Fitting a nanobody to an acidic face of GvpG

The site on gas vesicle protein GvpG from Brockia lithotrophica posed a mixed chemical problem. A helix crowded with glutamates also exposed two tryptophans, and a partly hydrophobic loop lay beside it. A binder had to accommodate negative charge while covering nonpolar surface. All structures here were computed, and every statement about binding is a prediction drawn from a modeled interface, not a measurement.

Target: MDAGTSDSIFYVRELLARFGARIYLGKRQWELEWMEEELDELFESGLILREEYLKAKRILSRELRELAHTSDVSESPAEGE

Starting nanobody: EVQLVESGGGLVQTGGSLRLSCTASGSISSFFLMGWYRQVPGTQYELVAGIYRKGRTFYEDSVKGRFTISRDNAKNTLYLQMNSLKPEDTGMYYCAGFYSFSSLGSWGQGTQVTVSS

In silico complex, binder last:
Amino acid sequence: MDAGTSDSIFYVRELLARFGARIYLGKRQWELEWMEEELDELFESGLILREEYLKAKRILSRELRELAHTSDVSESPAEGE
Amino acid sequence: EVQLVESGGGLVQTGGSLRLSCTASGSISSFFLMGWYRQVPGTQYELVAGIYRKGRTFYEDSVKGRFTISRDNAKNTLYLQMNSLKPEDTGMYYCAGFYSFSSLGSWGQGTQVTVSS
Repeated sequence: MDAGTSDSIFYVRELLARFGARIYLGKRQWELEWMEEELDELFESGLILREEYLKAKRILSRELRELAHTSDVSESPAEGE
Repeated sequence: EVQLVESGGGLVQTGGSLRLSCTASGSISSFFLMGWYRQVPGTQYELVAGIYRKGRTFYEDSVKGRFTISRDNAKNTLYLQMNSLKPEDTGMYYCAGFYSFSSLGSWGQGTQVTVSS
């Protein structure tokens, strides 16, 4: 168990990778929202466990909330401040 | 395979409006995500608006508040209402539809939008 994987966006990415997800929209907010939509579809289809779904949704909700609060802070790795 | 055909492009003055249509040869409800892309010659394709099968929409910042994406599943048609048009909105506009888990999808051939000053 990797701490970065168990409590972070990497958990969600690993979960979706089991289904071959290859999502690129060019903006992190849109990628996170696409991940939410895919998770909903997976859960409704019975392809992931309820506890996997709930954990992934909590992580995504947190990431989206943090993105809205820190849009002007080093979300992007800008050097030379 | 669902085919997509765009229409509604044209020449319009700055501040004007256009409504683009994208008519599908089959059910658009089978797409997980539909969207509008645009390209100005010499630039990369830019996704400007999208709508998920369940109805959630999103917009590129530069068009937010001016463009509205919508669809009519009964007519198998996706729309883009474009208001307050600016010269930088000029480009070829493409309709696209994507299935779950895949950025590979169906694309139309495009409709030209030209906004003059």

Numbering runs sequentially along each chain and follows no antibody scheme. All mutations were in the binder.

Initially, the binder's Phe32 (CDR1) and Tyr52 (CDR2) lay against target Trp34 and Glu37. Arg53, Lys54 and Arg56 in CDR2 paired with the target's glutamates, Phe58 rested on target Trp30, and CDR3 reached the loop.

The first candidate, Phe32His, Tyr52Val and Ser100Lys, was predicted to weaken binding. Both original aromatics had contacted target Trp34, with Tyr52 also hydrogen bonding to its backbone, which valine's side chain cannot do. No reliable pose emerged, so the new contacts were unknown.

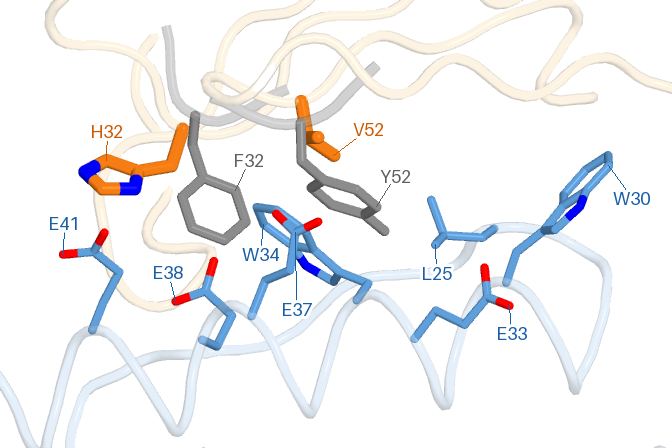
Phe32His and Tyr52Val near target Trp34 and Glu37, with old side chains in gray, new ones in orange and target residues in blue. Only one of the repeated predictions is pictured each time, with dashes for its possible hydrogen bonds; the text goes by what most predictions agree on, which may be fewer bonds.

With Tyr59Pro, Phe101Tyr and Ser103Ala, predicted affinity fell. In CDR3, Phe101 had sat against target Phe19, Ala21, Glu38 and Leu42, and Ser103 had hydrogen bonded to the backbone of target Arg22. Adding a hydroxyl to a largely nonpolar patch or removing the serine's could have hurt, but the pose was too uncertain to tell.

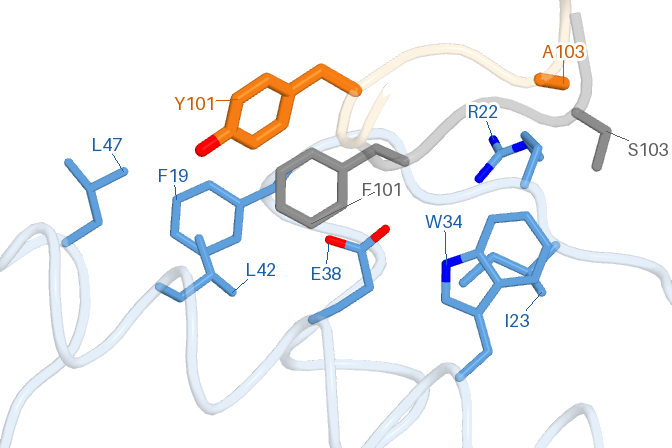
Phe101Tyr and Ser103Ala, laid onto the earlier design's pose, near target Phe19, Arg22 and Leu42.

Arg53Lys with Phe101Gly was predicted to strengthen binding. Lysine preserved the salt bridge to target Glu41. Glycine gave up the ring's packing but kept the backbone hydrogen bond to target Glu38, and binder Ser100 gained a hydrogen bond to that glutamate, perhaps because the loop had more room. This became the working design.

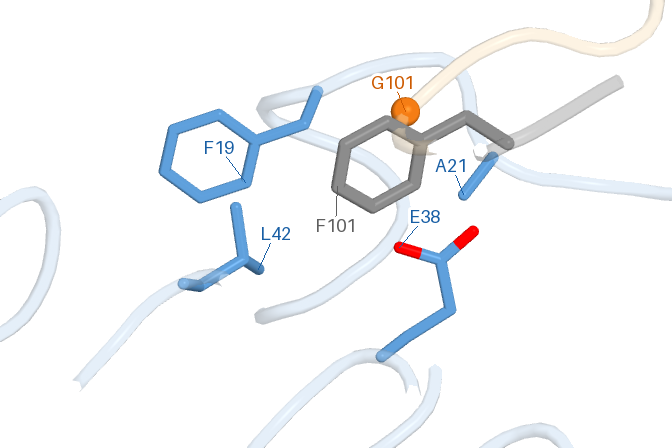
Phe101Gly beside target Phe19, Ala21, Glu38 and Leu42.

Phe32Lys, Tyr52Arg and Gly101Asn sharply lowered predicted affinity, and no dependable pose was found. Positive charge might seem suited to an acidic helix, but here it replaced the rings covering target Trp34, probably a poor exchange.

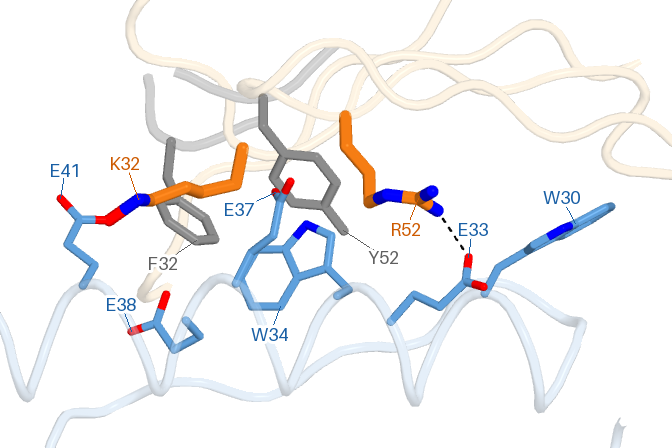
Tyr52Arg and Phe32Lys near target Trp34, Glu37 and Glu38.

Tyr52Asn and Tyr59Leu were predicted to weaken binding greatly, leaving the pose unresolved. Tyr59 had only grazed target Trp30, whereas Tyr52 had supplied both packing and a hydrogen bond at target Trp34. Shortening residue 52 was therefore the likelier cause.

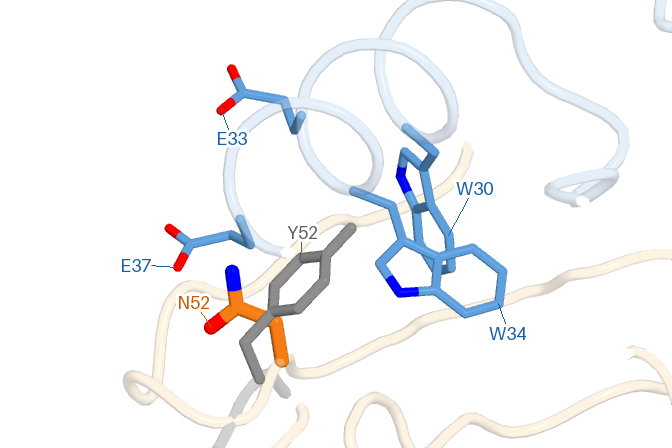
Tyr52Asn near target Trp34 and Glu37.

For Ser100Thr and Ser102Gln, predicted affinity declined. Threonine lay against target Glu41 but lacked serine's hydrogen bond to Glu38, suggesting that a hydroxyl alone was not enough. Ser102 had brushed the target loop from Phe19 to Ile23, while glutamine skimmed only Ile23.

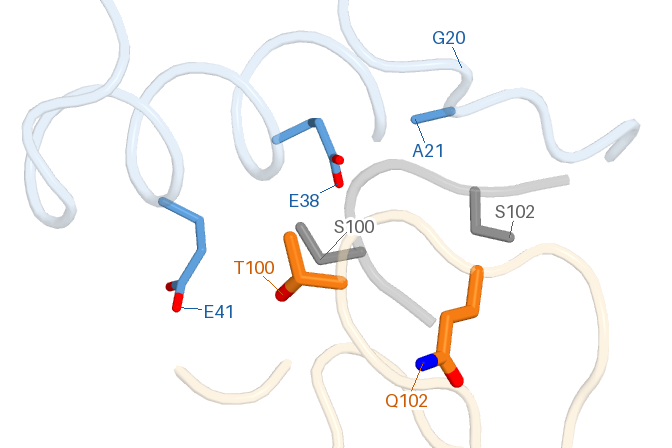
Ser100Thr and Ser102Gln near target Gly20, Ala21, Glu38 and Glu41.

Phe32Leu, Gly101Phe and Ser103Pro raised predicted affinity. Leucine kept contact with target Glu37, Glu38 and Glu41 but left Trp34. The restored Phe101 covered target Phe19 and Leu42, while binder Ser100 lost its bond to target Glu38. Proline, lacking an amide hydrogen, gave up a backbone bond to target Gly20 but may have stiffened CDR3. No single mutation could be credited, and all three entered the working design.

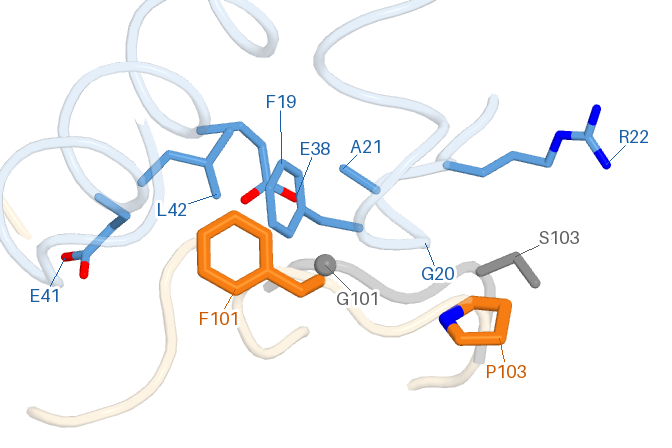
Gly101Phe and Ser103Pro near target Phe19, Gly20, Arg22 and Leu42.

Phe58Leu, Ser100Arg and Ser102Gly brought a steep fall in predicted affinity. Leucine still met target Trp30, arginine formed a salt bridge with Glu38, and glycine made no lasting contact. However, binder Tyr52 lost its hydrogen bond to target Trp34, and binder Phe101 lost its bond to target Glu38. The new charge pair and some added packing apparently could not compensate.

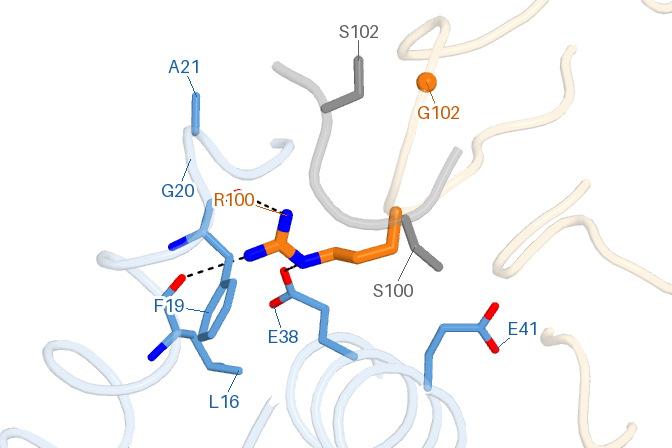
Ser100Arg and Ser102Gly near target Phe19, Glu38 and Glu41.

Phe98Tyr, Phe101Gly and Gly105Ser, all in CDR3, were predicted to strengthen binding. Tyrosine retained the packing against target Ile23, and residue 105 stayed clear of the target. With the ring at 101 gone, Ser100 again hydrogen bonded to target Glu38, and binder Leu33 and Leu47 gained contact with target Leu25. The working design took up all three mutations.

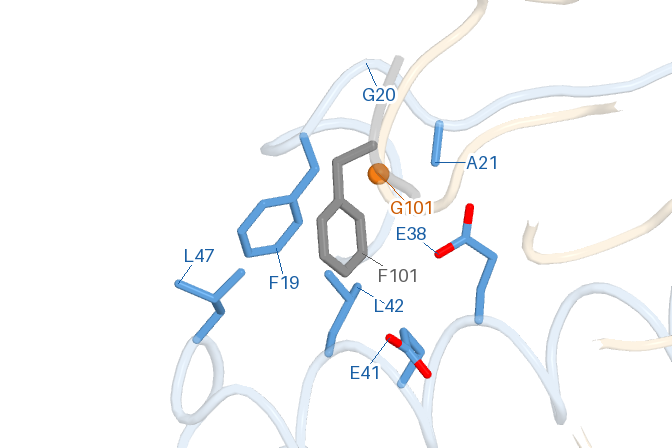
Phe101Gly beside target Phe19, Glu38, Glu41 and Leu42.

After Tyr59Lys, Tyr99Phe and Ser100Ala, predicted affinity dropped. Residues 59 and 99 remained peripheral, but alanine could not hydrogen bond to target Glu38, and binder Arg56 lost its salt bridge to target Glu36. These polar losses seemed to outweigh new packing around target Trp34.

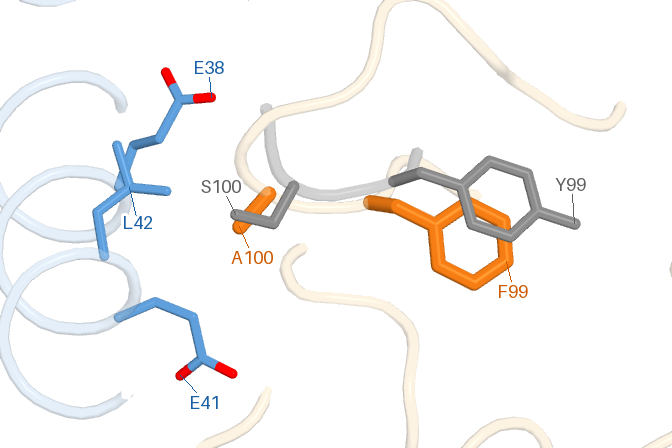
Ser100Ala and Tyr99Phe near target Glu38, Glu41 and Leu42.

Leu32Arg, Tyr52Leu and Tyr59Gly were predicted to weaken binding severely. Arginine reached target Glu38 and the Gly20 backbone, but binder Ser100 lost its hold on target Glu38 and Glu41, and binder Arg56 its bridge to target Glu37. Leu52 still touched target Trp34 without the hydrogen bond, hinting that tyrosine offered more than nonpolar bulk.

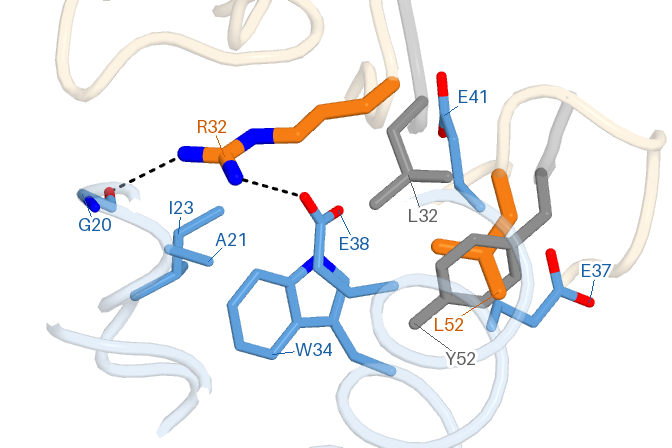
Leu32Arg and Tyr52Leu near target Gly20, Trp34, Glu37 and Glu38.

With Lys53Trp, Ser100Asn and Gly101Trp, predicted affinity fell a long way, and the model settled on no clear pose. The candidate removed the charge facing target Glu41 and enlarged both small residues bonded to Glu38, possibly crowding that spot.

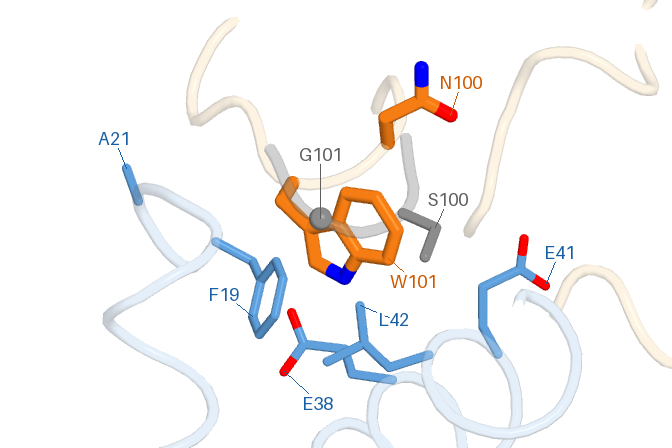
Gly101Trp and Ser100Asn near target Phe19, Glu38 and Glu41.

Tyr52Asn, Arg56Asp and Gly101Ile were predicted to weaken binding drastically. Arg56 had bridged target Glu33, Glu36 and Glu37, which would probably repel aspartate. Since the Tyr52 ring was also removed and no trustworthy pose remained, the causes could not be separated.

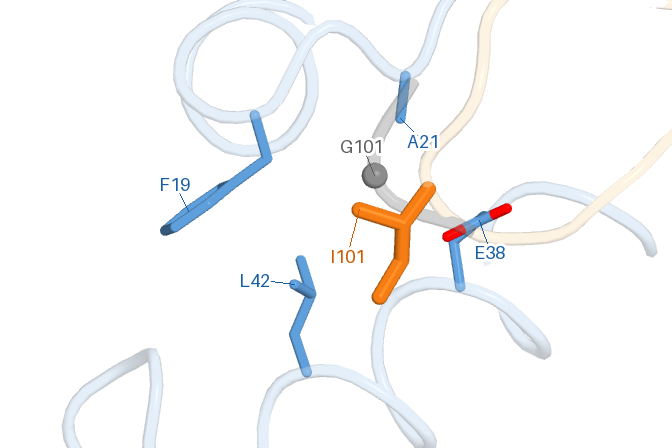
Gly101Ile beside target Phe19, Ala21, Glu38 and Leu42.

Lys53Arg, Tyr98Phe and Gly101Phe restored three starting residues, and predicted affinity fell. Arginine still paired with target Glu41, though without lysine's packing, and binder Ser100 also lost contact there. Phe98 stayed on target Ile23, while Phe101 regained target Phe19 and Leu42. Covering that nonpolar patch did not guarantee improvement.

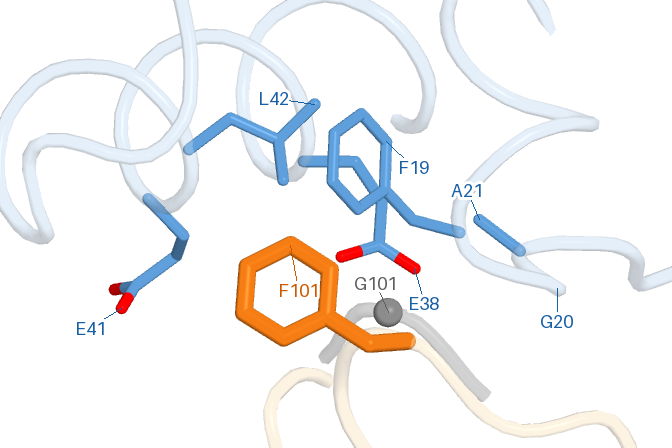
Gly101Phe near target Phe19, Glu38, Glu41 and Leu42.

Arg56Ser, Phe58Trp and Pro103Gly led to much weaker predicted binding, with no convincing pose. Serine could not replace arginine's salt bridges to the acidic helix, a plausible cause. A larger ring at target Trp30 or a looser loop at target Gly20 might also have contributed.

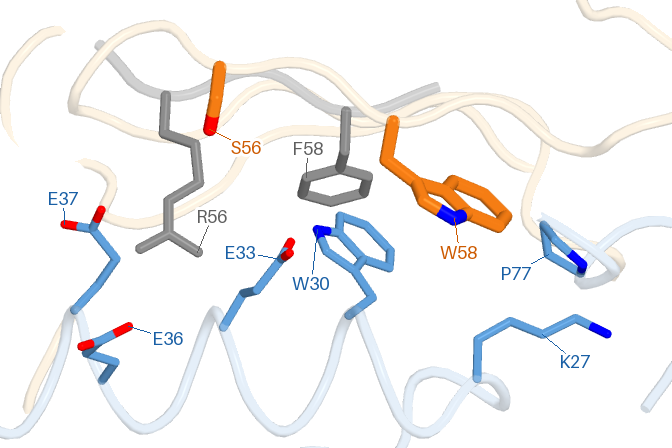
Arg56Ser and Phe58Trp near target Trp30, Glu33, Glu36 and Glu37.

For Leu32Phe, Tyr52Asn and Ser102Gly, the predicted loss of affinity was large, and the binder could not be placed reliably. Phe32 had been tolerated earlier and Ser102 made only glancing contacts, so suspicion again fell on removing Tyr52 from target Trp34.

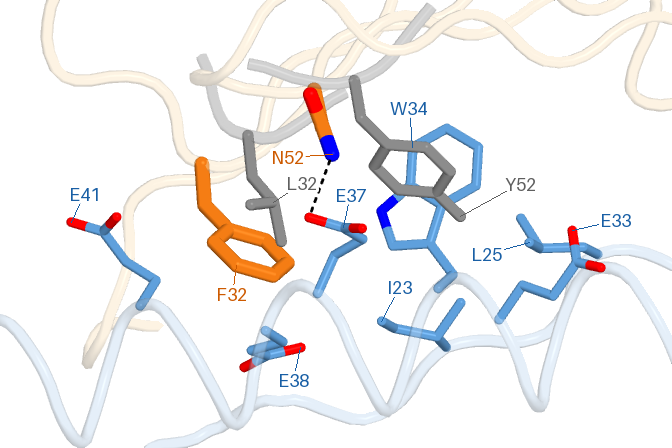
Leu32Phe and Tyr52Asn near target Trp34, Glu37 and Glu38.

Tyr59Ile and Gly101Asp were predicted to weaken binding. Residue 59 still only brushed target Trp30. Aspartate grazed target Phe19, Leu42 and Leu47, and the hydrogen bonds from binder residues 100 and 101 to target Glu38 disappeared. A carboxylate probably suited neither the nonpolar patch nor the neighboring glutamate.

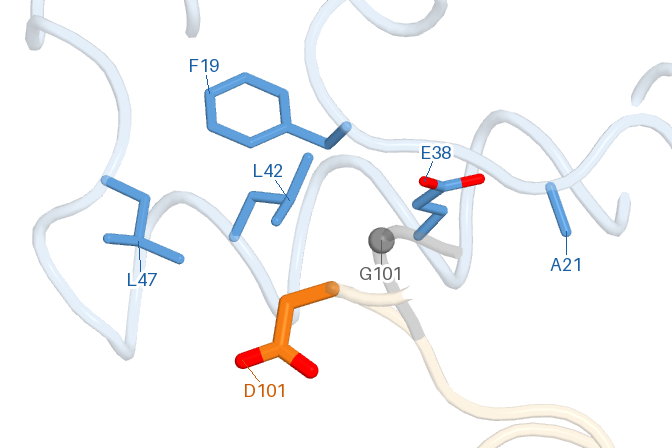
Gly101Asp beside target Phe19, Glu38, Leu42 and Leu47.

Lys53Arg, Tyr98Gln and Pro103Val lowered predicted affinity. Arginine kept the bridge to target Glu41 without lysine's packing, and glutamine stayed against Ile23. Valine gained a backbone hydrogen bond with target Gly20 and contact with Arg22. These contacts did not readily explain the decline.

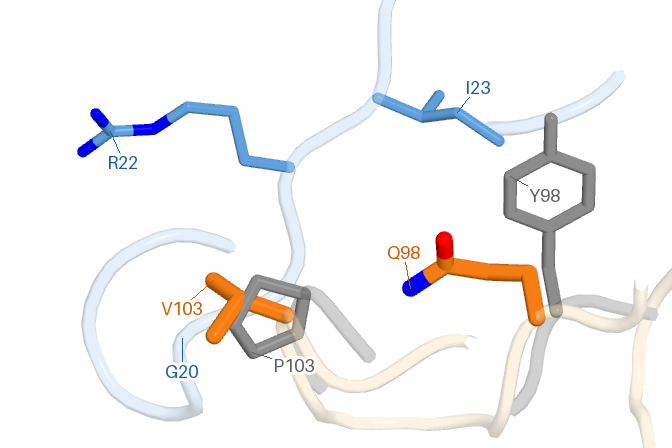
Pro103Val and Tyr98Gln near target Gly20, Arg22 and Ile23.

Lys53Glu, Ser102Gly and Pro103Val left predicted affinity essentially unchanged. Glutamate lost the salt bridge to target Glu41, valine lost proline's contact with Gly20, and glycine touched the target only lightly. The contacts offered no reason for this tolerance, though it suggested that the bridge was dispensable. The working design was kept.

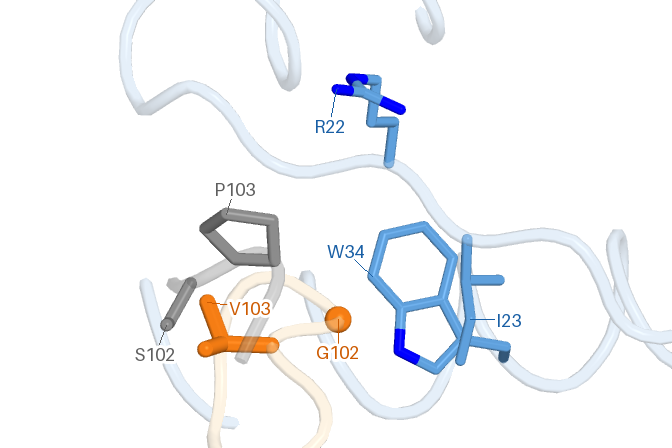
Ser102Gly and Pro103Val, with the old binder laid onto the new pose, near target Arg22, Ile23 and Trp34.

The best design overall was the one completed by Phe98Tyr, Phe101Gly and Gly105Ser, which also carried Phe32Leu, Arg53Lys and Ser103Pro. Its modeled interface was confident, and it was predicted to bind far more strongly than the start.

Final nanobody: EVQLVESGGGLVQTGGSLRLSCTASGSISSFLLMGWYRQVPGTQYELVAGIYKKGRTFYEDSVKGRFTISRDNAKNTLYLQMNSLKPEDTGMYYCAGYYSGSPLSSWGQGTQVTVSS

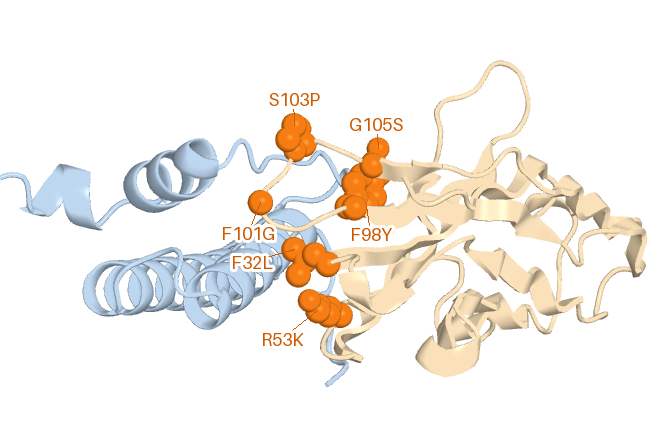
The whole final complex, with the target in pale blue, the binder in pale orange and side chains differing from the start as orange spheres.

Taken together, the predictions favored nonpolar cover for the target's exposed hydrophobic residues: binder Tyr52 on Trp34, with a hydrogen bond to its backbone, binder Phe58 on Trp30, binder Leu33 and Leu47 on Leu25, and binder Tyr98 on Ile23. They favored a long cation at binder position 56, among target Glu33, Glu36 and Glu37. Every candidate that replaced Tyr52, Arg56 or Phe58 lost predicted affinity, though other mutations always came along. Binder Lys54 paired with target Asp40 and Glu44, and binder Asp61 with target Lys27, but neither was varied. The charge at binder position 53 appeared less critical.

Around target Glu38, the predictions favored binder Leu32 for packing, a small hydroxyl at 100 and an intact backbone hydrogen bond from 101. Glycine at 101 left Ser100 able to bond as well, although phenylalanine was also workable, and Pro103 was accommodated against target Gly20. The predictions argued against acids at 56 or 101, bulk at 100, and cations at 32, 52 or 100, where positive charge tended to come at the expense of existing packing and hydrogen bonds.